Q: The site on this target has a lone phenylalanine among many charged side chains. The protein is annotated as a polyketide cyclase / dehydrase and lipid transport protein from Intrasporangiaceae, and the sequence may be one domain of it.

Target: MRVGRVDVVDDTFVRGPAEDVRTALDARGLPDPGTAGWPRGCGVEEVEDRGAKGVRWVSTGRLVGSMEIWLEPVPGGTLVHHYVRGAGRHPWRSPATLARDHTVGWKRLVHEVKDEIEGRAQTAG

Starting minibinder, 81 residues: MSIVDKFERFARRAIRRGRKLVYLFDVRARDGREDSLTVDIRDREELRVFADRLRRNYEVRARFRAGDIDGLDDFDFFALR

Predicted complex (target, then binder):
Amino acid sequence: MRVGRVDVVDDTFVRGPAEDVRTALDARGLPDPGTAGWPRGCGVEEVEDRGAKGVRWVSTGRLVGSMEIWLEPVPGGTLVHHYVRGAGRHPWRSPATLARDHTVGWKRLVHEVKDEIEGRAQTAG
Amino acid sequence: MSIVDKFERFARRAIRRGRKLVYLFDVRARDGREDSLTVDIRDREELRVFADRLRRNYEVRARFRAGDIDGLDDFDFFALR
């Protein structure tokens, strides 16, 4: 059992309103463990829905802790903050590997959202 | 030259060459918490936003690393000078 801290802090700028970002994230099934790069063997439960401000979850299993998406309105768009804080409990993956794998999965998902929203703005414009 | 200044120079060059990169920093936040921060930089506006945030909110501990956004399936950070 590889036990230790998992900490992810990620920022992504999206040129669009927070409501659109939230809608696009929801459409992609967040927080589906297989979709957003969560470690397999994790349960994830929503504990607070803040609407356009974001969502908070707790996780269990191979990653025990908390997760958050915070959508901060800024000039020109939305700054998408993602936080994961917890303990990795994977049989053979280190906490650093869990953090890296999650970051890759998250970036893939949030880049799809960014490209979708910013592509609409270009074509609508 | 600070680490953030080096990052900005590198990122401006990457942007001019059309590279879309993710950057990883080892940082200490103002409250003393040590974190690994990843940021997405695709153009000059994003660079301005994140460079300002790094300077205001973090002490950057060491050199930074970068990875190619378009290659996320084989995403590896590489060290930069």

How do they fit together?

A: All structures and binding outcomes here are computed, with nothing measured at the bench. The binder's second strand pairs with a target strand, Thr38 making backbone hydrogen bonds to the target's Val9 and Asp11. Its second helix covers that phenylalanine, Phe13, while its loops reach a helical stretch of the target that includes Lys107, Arg108 and His111.

Q: What is the expected outcome of D40E+F50R?

A: Binding is likely much impaired relative to the start, which remains the working design. Binder Asp40, on the second strand, rests against the target's Thr12 and Lys107, and Phe50, on the second helix, covers Asp11, Thr12, Phe13 and Leu79. The candidate has no reliable placement. Arginine may suit that partly hydrophobic patch poorly, but either mutation could be responsible.

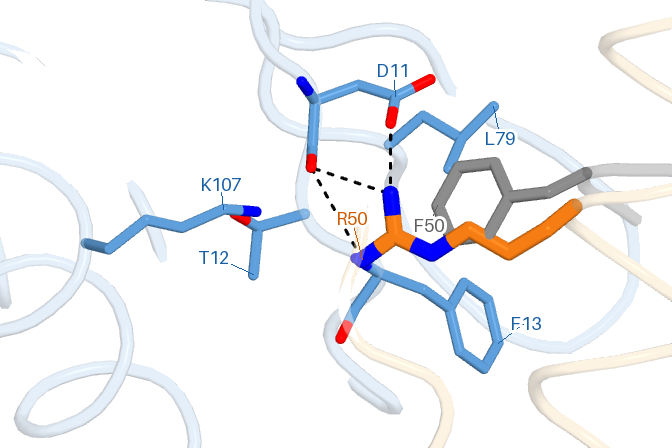
F50R near target Phe13 and Leu79, with the old side chain gray, the new one orange and target residues blue. The close-ups each come from a single predicted structure, whose polar contacts are dashed; only those that persist from model to model count as bonds in the text.

Q: Should Y58L+D73W enhance or reduce affinity?

A: It is expected to reduce it, and is dropped. Both are loop positions: Tyr58 grazes target Val9, and Asp73 forms a salt bridge with target Arg108. Tryptophan cannot supply that charge pairing, though without a dependable pose the cause stays open.

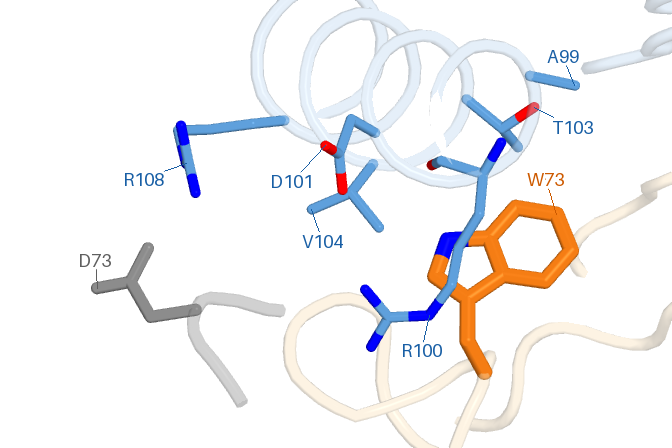
D73W laid onto the earlier design's pose, near target Arg100, Val104 and Arg108.

Q: Is V39Q+E46F better or worse at binding?

A: Far worse, by prediction, with no settled pose. Val39, on the second strand, only brushes the target's Asp11 and Lys107. Glu46, on the second helix, lies against target Phe13 and bridges to Arg15 and Lys114. Losing those salt bridges is a plausible cost, but its effect is not isolated.

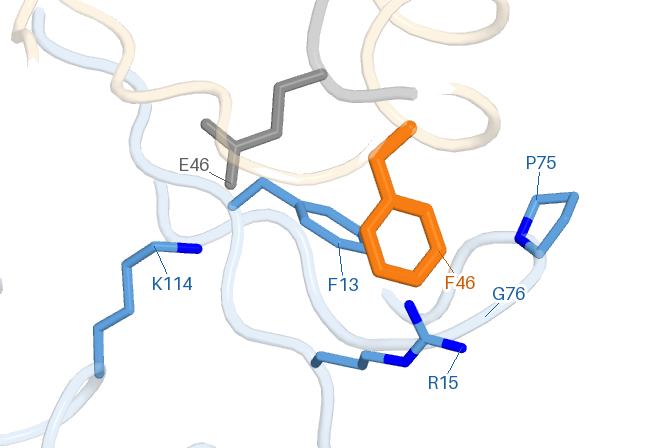
E46F near target Phe13, Arg15 and Lys114.

Q: Is D35K favourable or unfavourable?

A: Strongly favourable for predicted binding, and it enters the working design. Asp35, on the second strand, touches target Val9 but puts a negative charge beside target Asp7. Lysine turns that likely repulsion into a salt bridge, and binder Ser36 gains a backbone hydrogen bond with Asp7. Complementary charges appear to let the strands pair further.

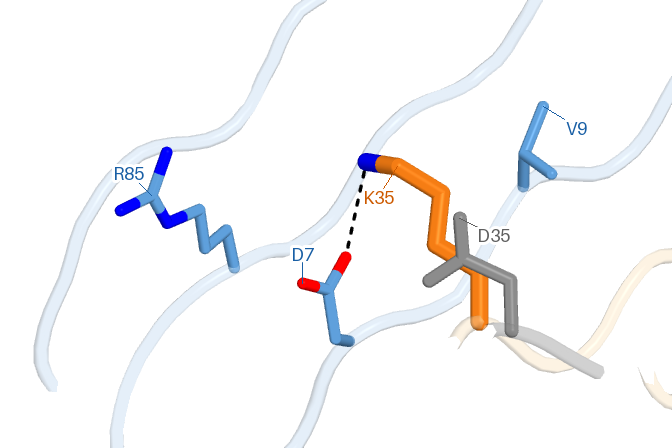
D35K near target Asp7, Val9 and Arg85.

Q: How does K35L+E46W compare with that design?

A: Binding is likely much impaired. Leu35 touches the target's Asp7 and Val9, and Trp46 lies against its Phe13, Val14 and Arg15, but both positions lose their salt bridges. Binder Phe50 also loses contact with target Asp11, Thr12 and Leu79. Hydrophobic bulk seems a poor exchange for these charge pairs.

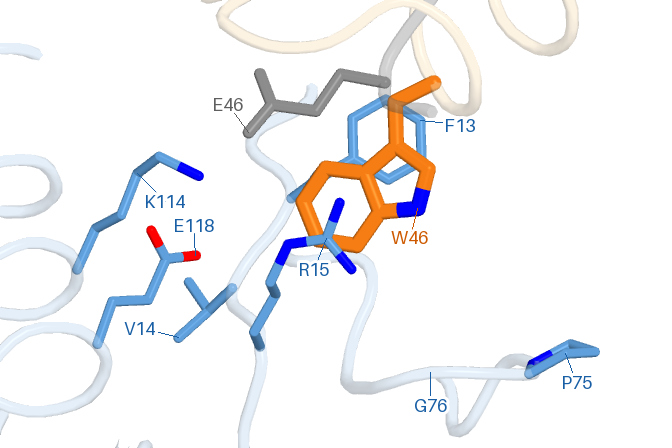
E46W near target Phe13, Val14, Arg15 and Lys114.

Q: Which way does E46I+L72E move affinity?

A: It is expected to fall sharply, and the binder cannot be placed with confidence. Isoleucine removes the acid facing target Arg15 and Lys114. Loop residue Leu72 leans on target Lys107, and although glutamate could in principle pair with that lysine, nothing shows it doing so.

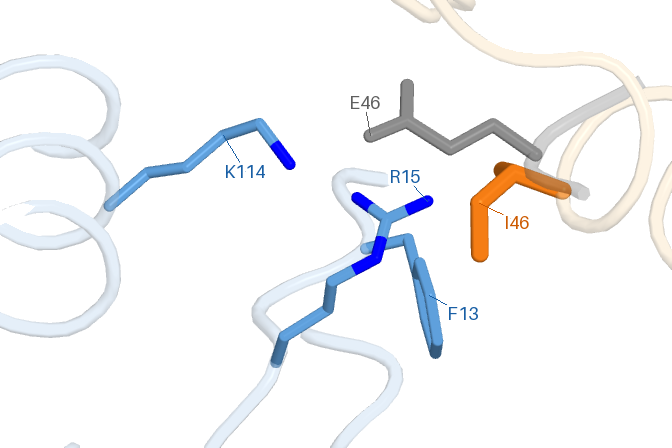
E46I laid onto the earlier design's pose, near target Phe13, Arg15 and Lys114.

Q: Does R42F+L72V bind better or worse than the working design?

A: It is predicted to bind far worse. Loop residue Arg42 forms a salt bridge with target Asp115, despite sitting near the positive Lys114. Phenylalanine lies against His111 and Lys114 but gives up the bridge, while the shorter Val72 loses steady contact with target Lys107. Either loss may matter.

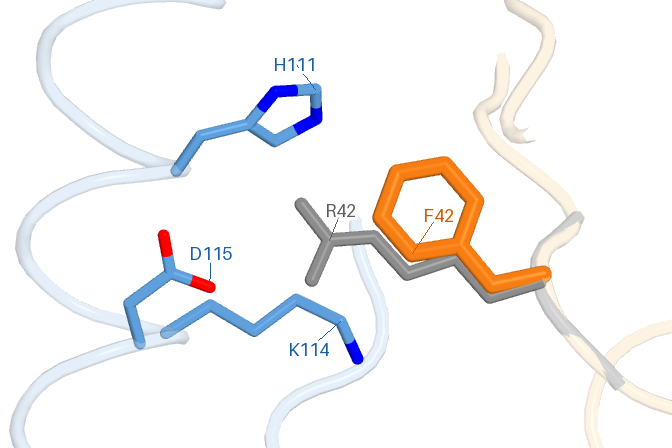
R42F near target His111, Lys114 and Asp115.

Q: Does D40G+R53L help or hinder binding?

A: It is modelled as highly unfavourable, leaving no trustworthy pose. In the working design, Asp40 bridges to target Lys107 and hydrogen-bonds to His111. Arg53, on the second helix, pairs with target Glu72 and rests on Leu79. Neither replacement can make those polar side-chain contacts, and glycine may also loosen the strand.

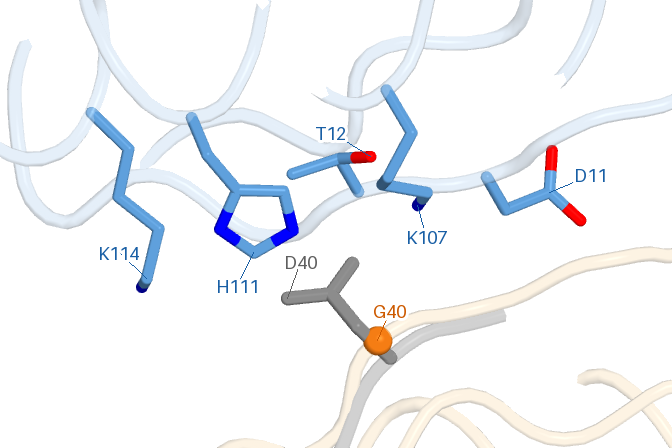
D40G near target Thr12, Lys107 and His111.

Q: What is expected of L37S?

A: Binding is likely much impaired. Leu37, on the second strand, sits against target Val9, and serine still touches it. Some contacts appear elsewhere, but binder Lys35 loses its salt bridge to target Asp7, and binder Arg33 leaves target Arg85. Leucine's bulk may hold that end of the strand in position.

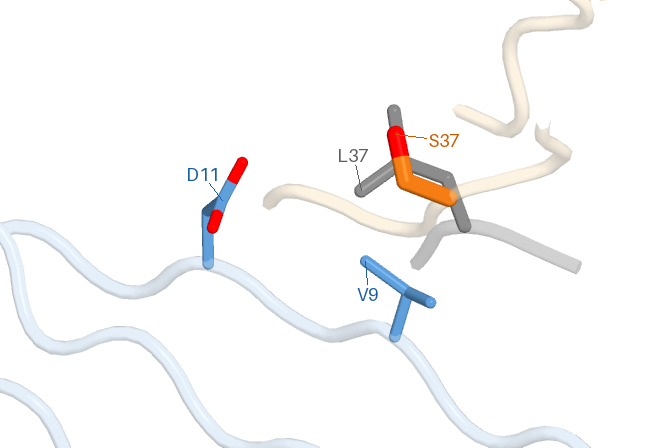
L37S near target Val9 and Asp11.

Q: Is K20I+I69L affinity-enhancing or affinity-reducing?

A: It is expected to be enhancing, and both loop mutations carry forward. Position 20 has no steady target contact before or after. Ile69 touches target His111, whereas Leu69 settles against Val104, Lys107 and Arg108. Leucine may fit that helical surface better, though an indirect contribution from Ile20 cannot be excluded.

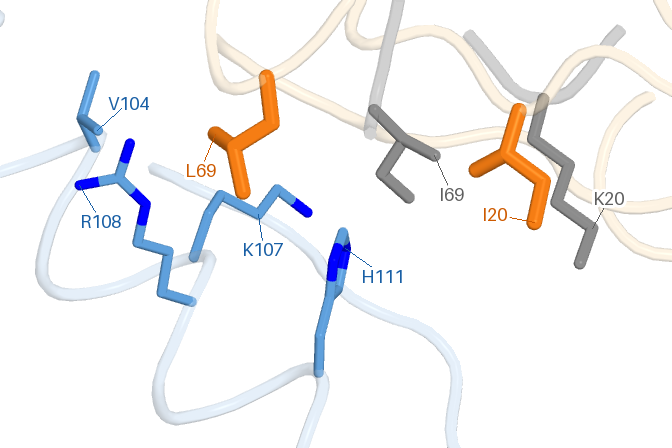
I69L and K20I, with target Val104, Lys107, Arg108 and His111.

Q: Is D70K+F75R a better or worse binder than that?

A: It is predicted to be about equivalent, and is not kept. Asp70 has a salt bridge to target Arg108, while Lys70 finds no lasting partner. Phe75 rests on target Arg100, and Arg75 makes a backbone hydrogen bond there instead. These loop positions may be tolerant, or the two effects may cancel.

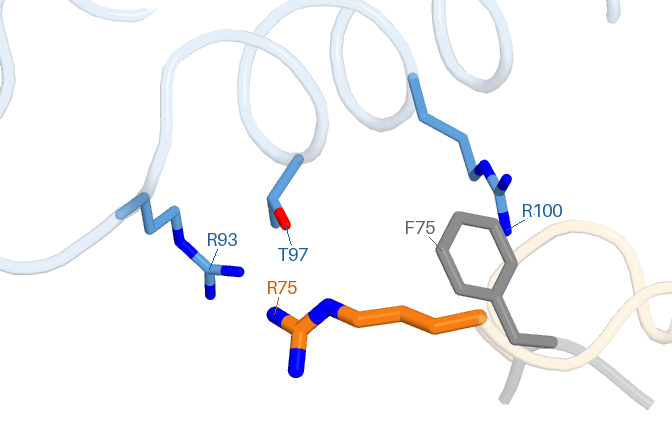
F75R near target Arg93, Thr97 and Arg100.

Q: Is K35H+E46D favourable or unfavourable?

A: Neither; predicted binding is about level, so the working design stands. His35 keeps contact with target Val9 but loses the bridge to Asp7. Asp46 retains the bridges to target Arg15 and Lys114 but no longer lies against Phe13. Binder Ser36 loses its backbone pairing, while Val49 and Phe77 gain contacts with target Phe13 and Thr103 respectively, perhaps in compensation.

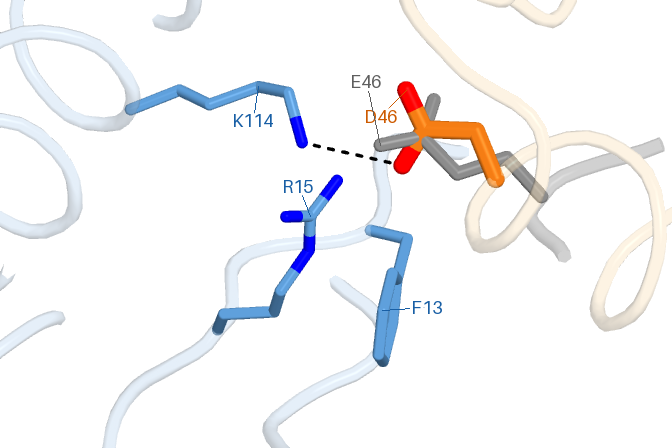
E46D near target Phe13, Arg15 and Lys114.

Q: How does E46D fare on its own?

A: Binding is likely much impaired. The shorter acid keeps target Lys114 but loses Arg15 and Phe13, and binder Ser36 again loses its backbone bonds. Glutamate's reach seems useful here, yet aspartate makes both bridges when paired with His35. The cost therefore appears to depend on context, and the contacts do not explain how position 35 offsets it.

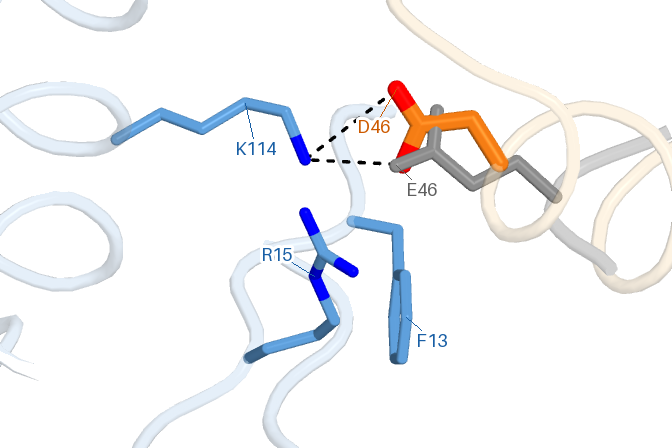
E46D beside target Phe13, Arg15 and Lys114.

Q: Should E46F+Y58F raise or lower affinity?

A: It is expected to lower it greatly, and no convincing pose emerges. Phenylalanine at 46 again removes the charge facing target Arg15 and Lys114. Tyr58, which skims target Val9, loses only its hydroxyl, but that change cannot be assumed harmless.

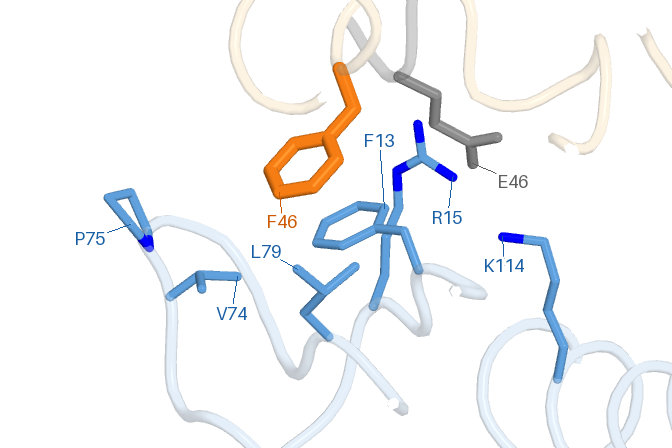
E46F near target Phe13, Arg15, Leu79 and Lys114.

Q: Is D40L better or worse than the working design?

A: Far worse in predicted binding, with no reliable placement. Leucine is close to aspartate in shape but cannot form its salt bridge to target Lys107 or its hydrogen bond to His111. This single mutation suggests that the position needs a polar group.

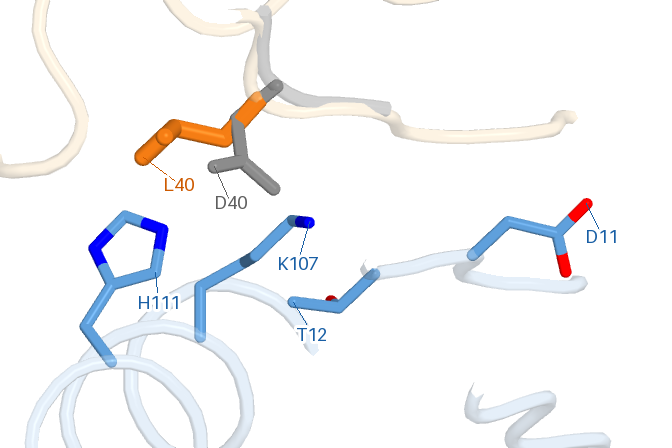
D40L laid onto the earlier design's pose, near target Lys107 and His111.

Q: Does Y58Q help or hinder binding?

A: It is computed to be very unfavourable, and the pose becomes uncertain. Tyr58 makes only glancing contact with target Val9, so the interface does not explain the loss. The aromatic ring may support the binder's own fold.

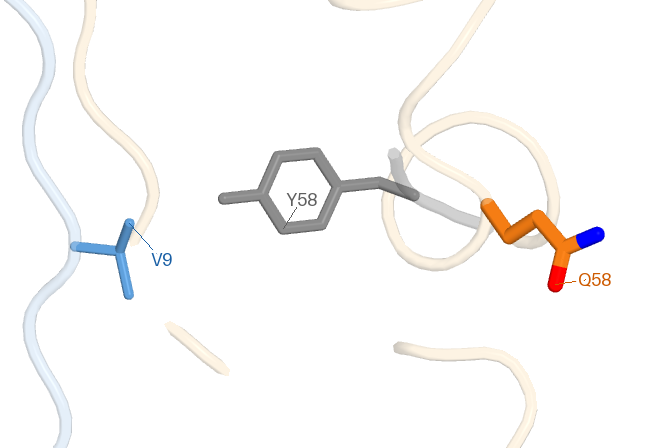
Y58Q near target Val9.

Q: What is the expected outcome of D40S+F50L?

A: Binding is likely improved, and both mutations are kept. Ser40 gives up the salt bridge but hydrogen-bonds to both target Lys107 and His111. Leu50 only brushes target Asp11 and Leu79, where Phe50 covers a broader patch, and binder Arg42 gains a salt bridge with target Glu118. A small polar residue seems sufficient at 40, although neither mutation can be credited alone.

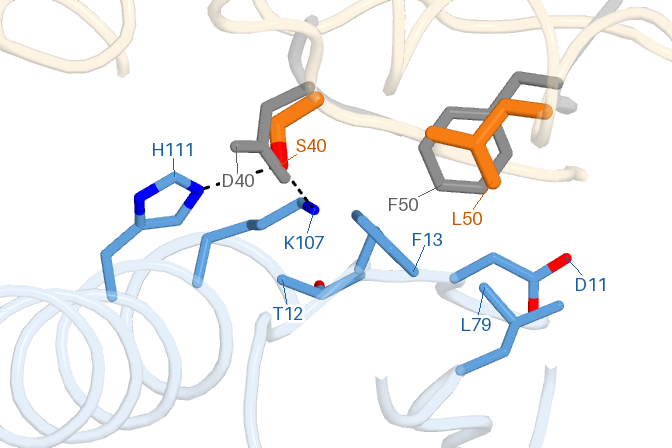
D40S and F50L near target Asp11, Phe13, Leu79, Lys107 and His111.

Q: Which design is best overall?

A: The one carrying K20I+D35K+D40S+F50L+I69L, which has a confidently modelled interface and is predicted to bind far better than the start.

Final design: MSIVDKFERFARRAIRRGRILVYLFDVRARDGREKSLTVSIRDREELRVLADRLRRNYEVRARFRAGDLDGLDDFDFFALR

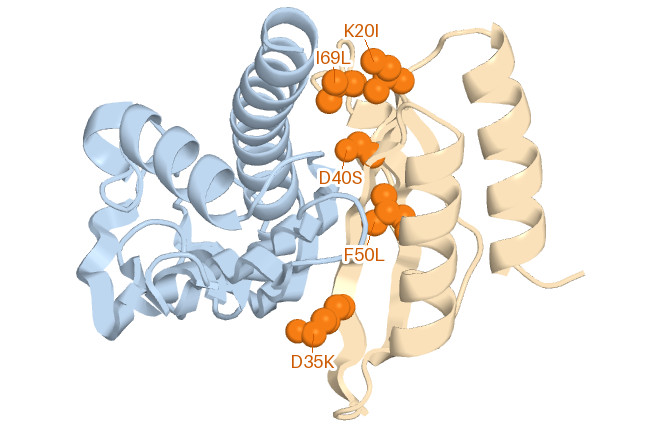
The whole final complex, with the target pale blue, the binder pale orange and the side chains that differ from the start as orange spheres.

Q: What does this target want from a binder?

A: The predictions favour a strand that pairs with the target's Asp7, Val9 and Asp11 through the backbone of binder Ser36 and Thr38. Along it, they favour lysine at 35 facing target Asp7, the clearest single gain, and leucine's bulk at 37 against target Val9. Position 40 suits a small hydrogen-bonding side chain, serine or aspartate, beside target Lys107 and His111.

Around that strand, the favoured designs match the target's charges: binder Glu46 with Arg15 and Lys114, binder Arg42 with Asp115 and Glu118, and binder Arg53 with Glu72. Leucines at 69 and 72 lie along the target helix, and position 50 need not be aromatic. The evidence for 42, 50, 53, 69 and 72 comes only from paired mutations.

The predictions argue against an acid at 35, a hydrophobic residue at 40 or 46, and shortening Glu46 on its own. They also favour keeping Tyr58, since every candidate that replaces it fares worse despite its slight contact with the target.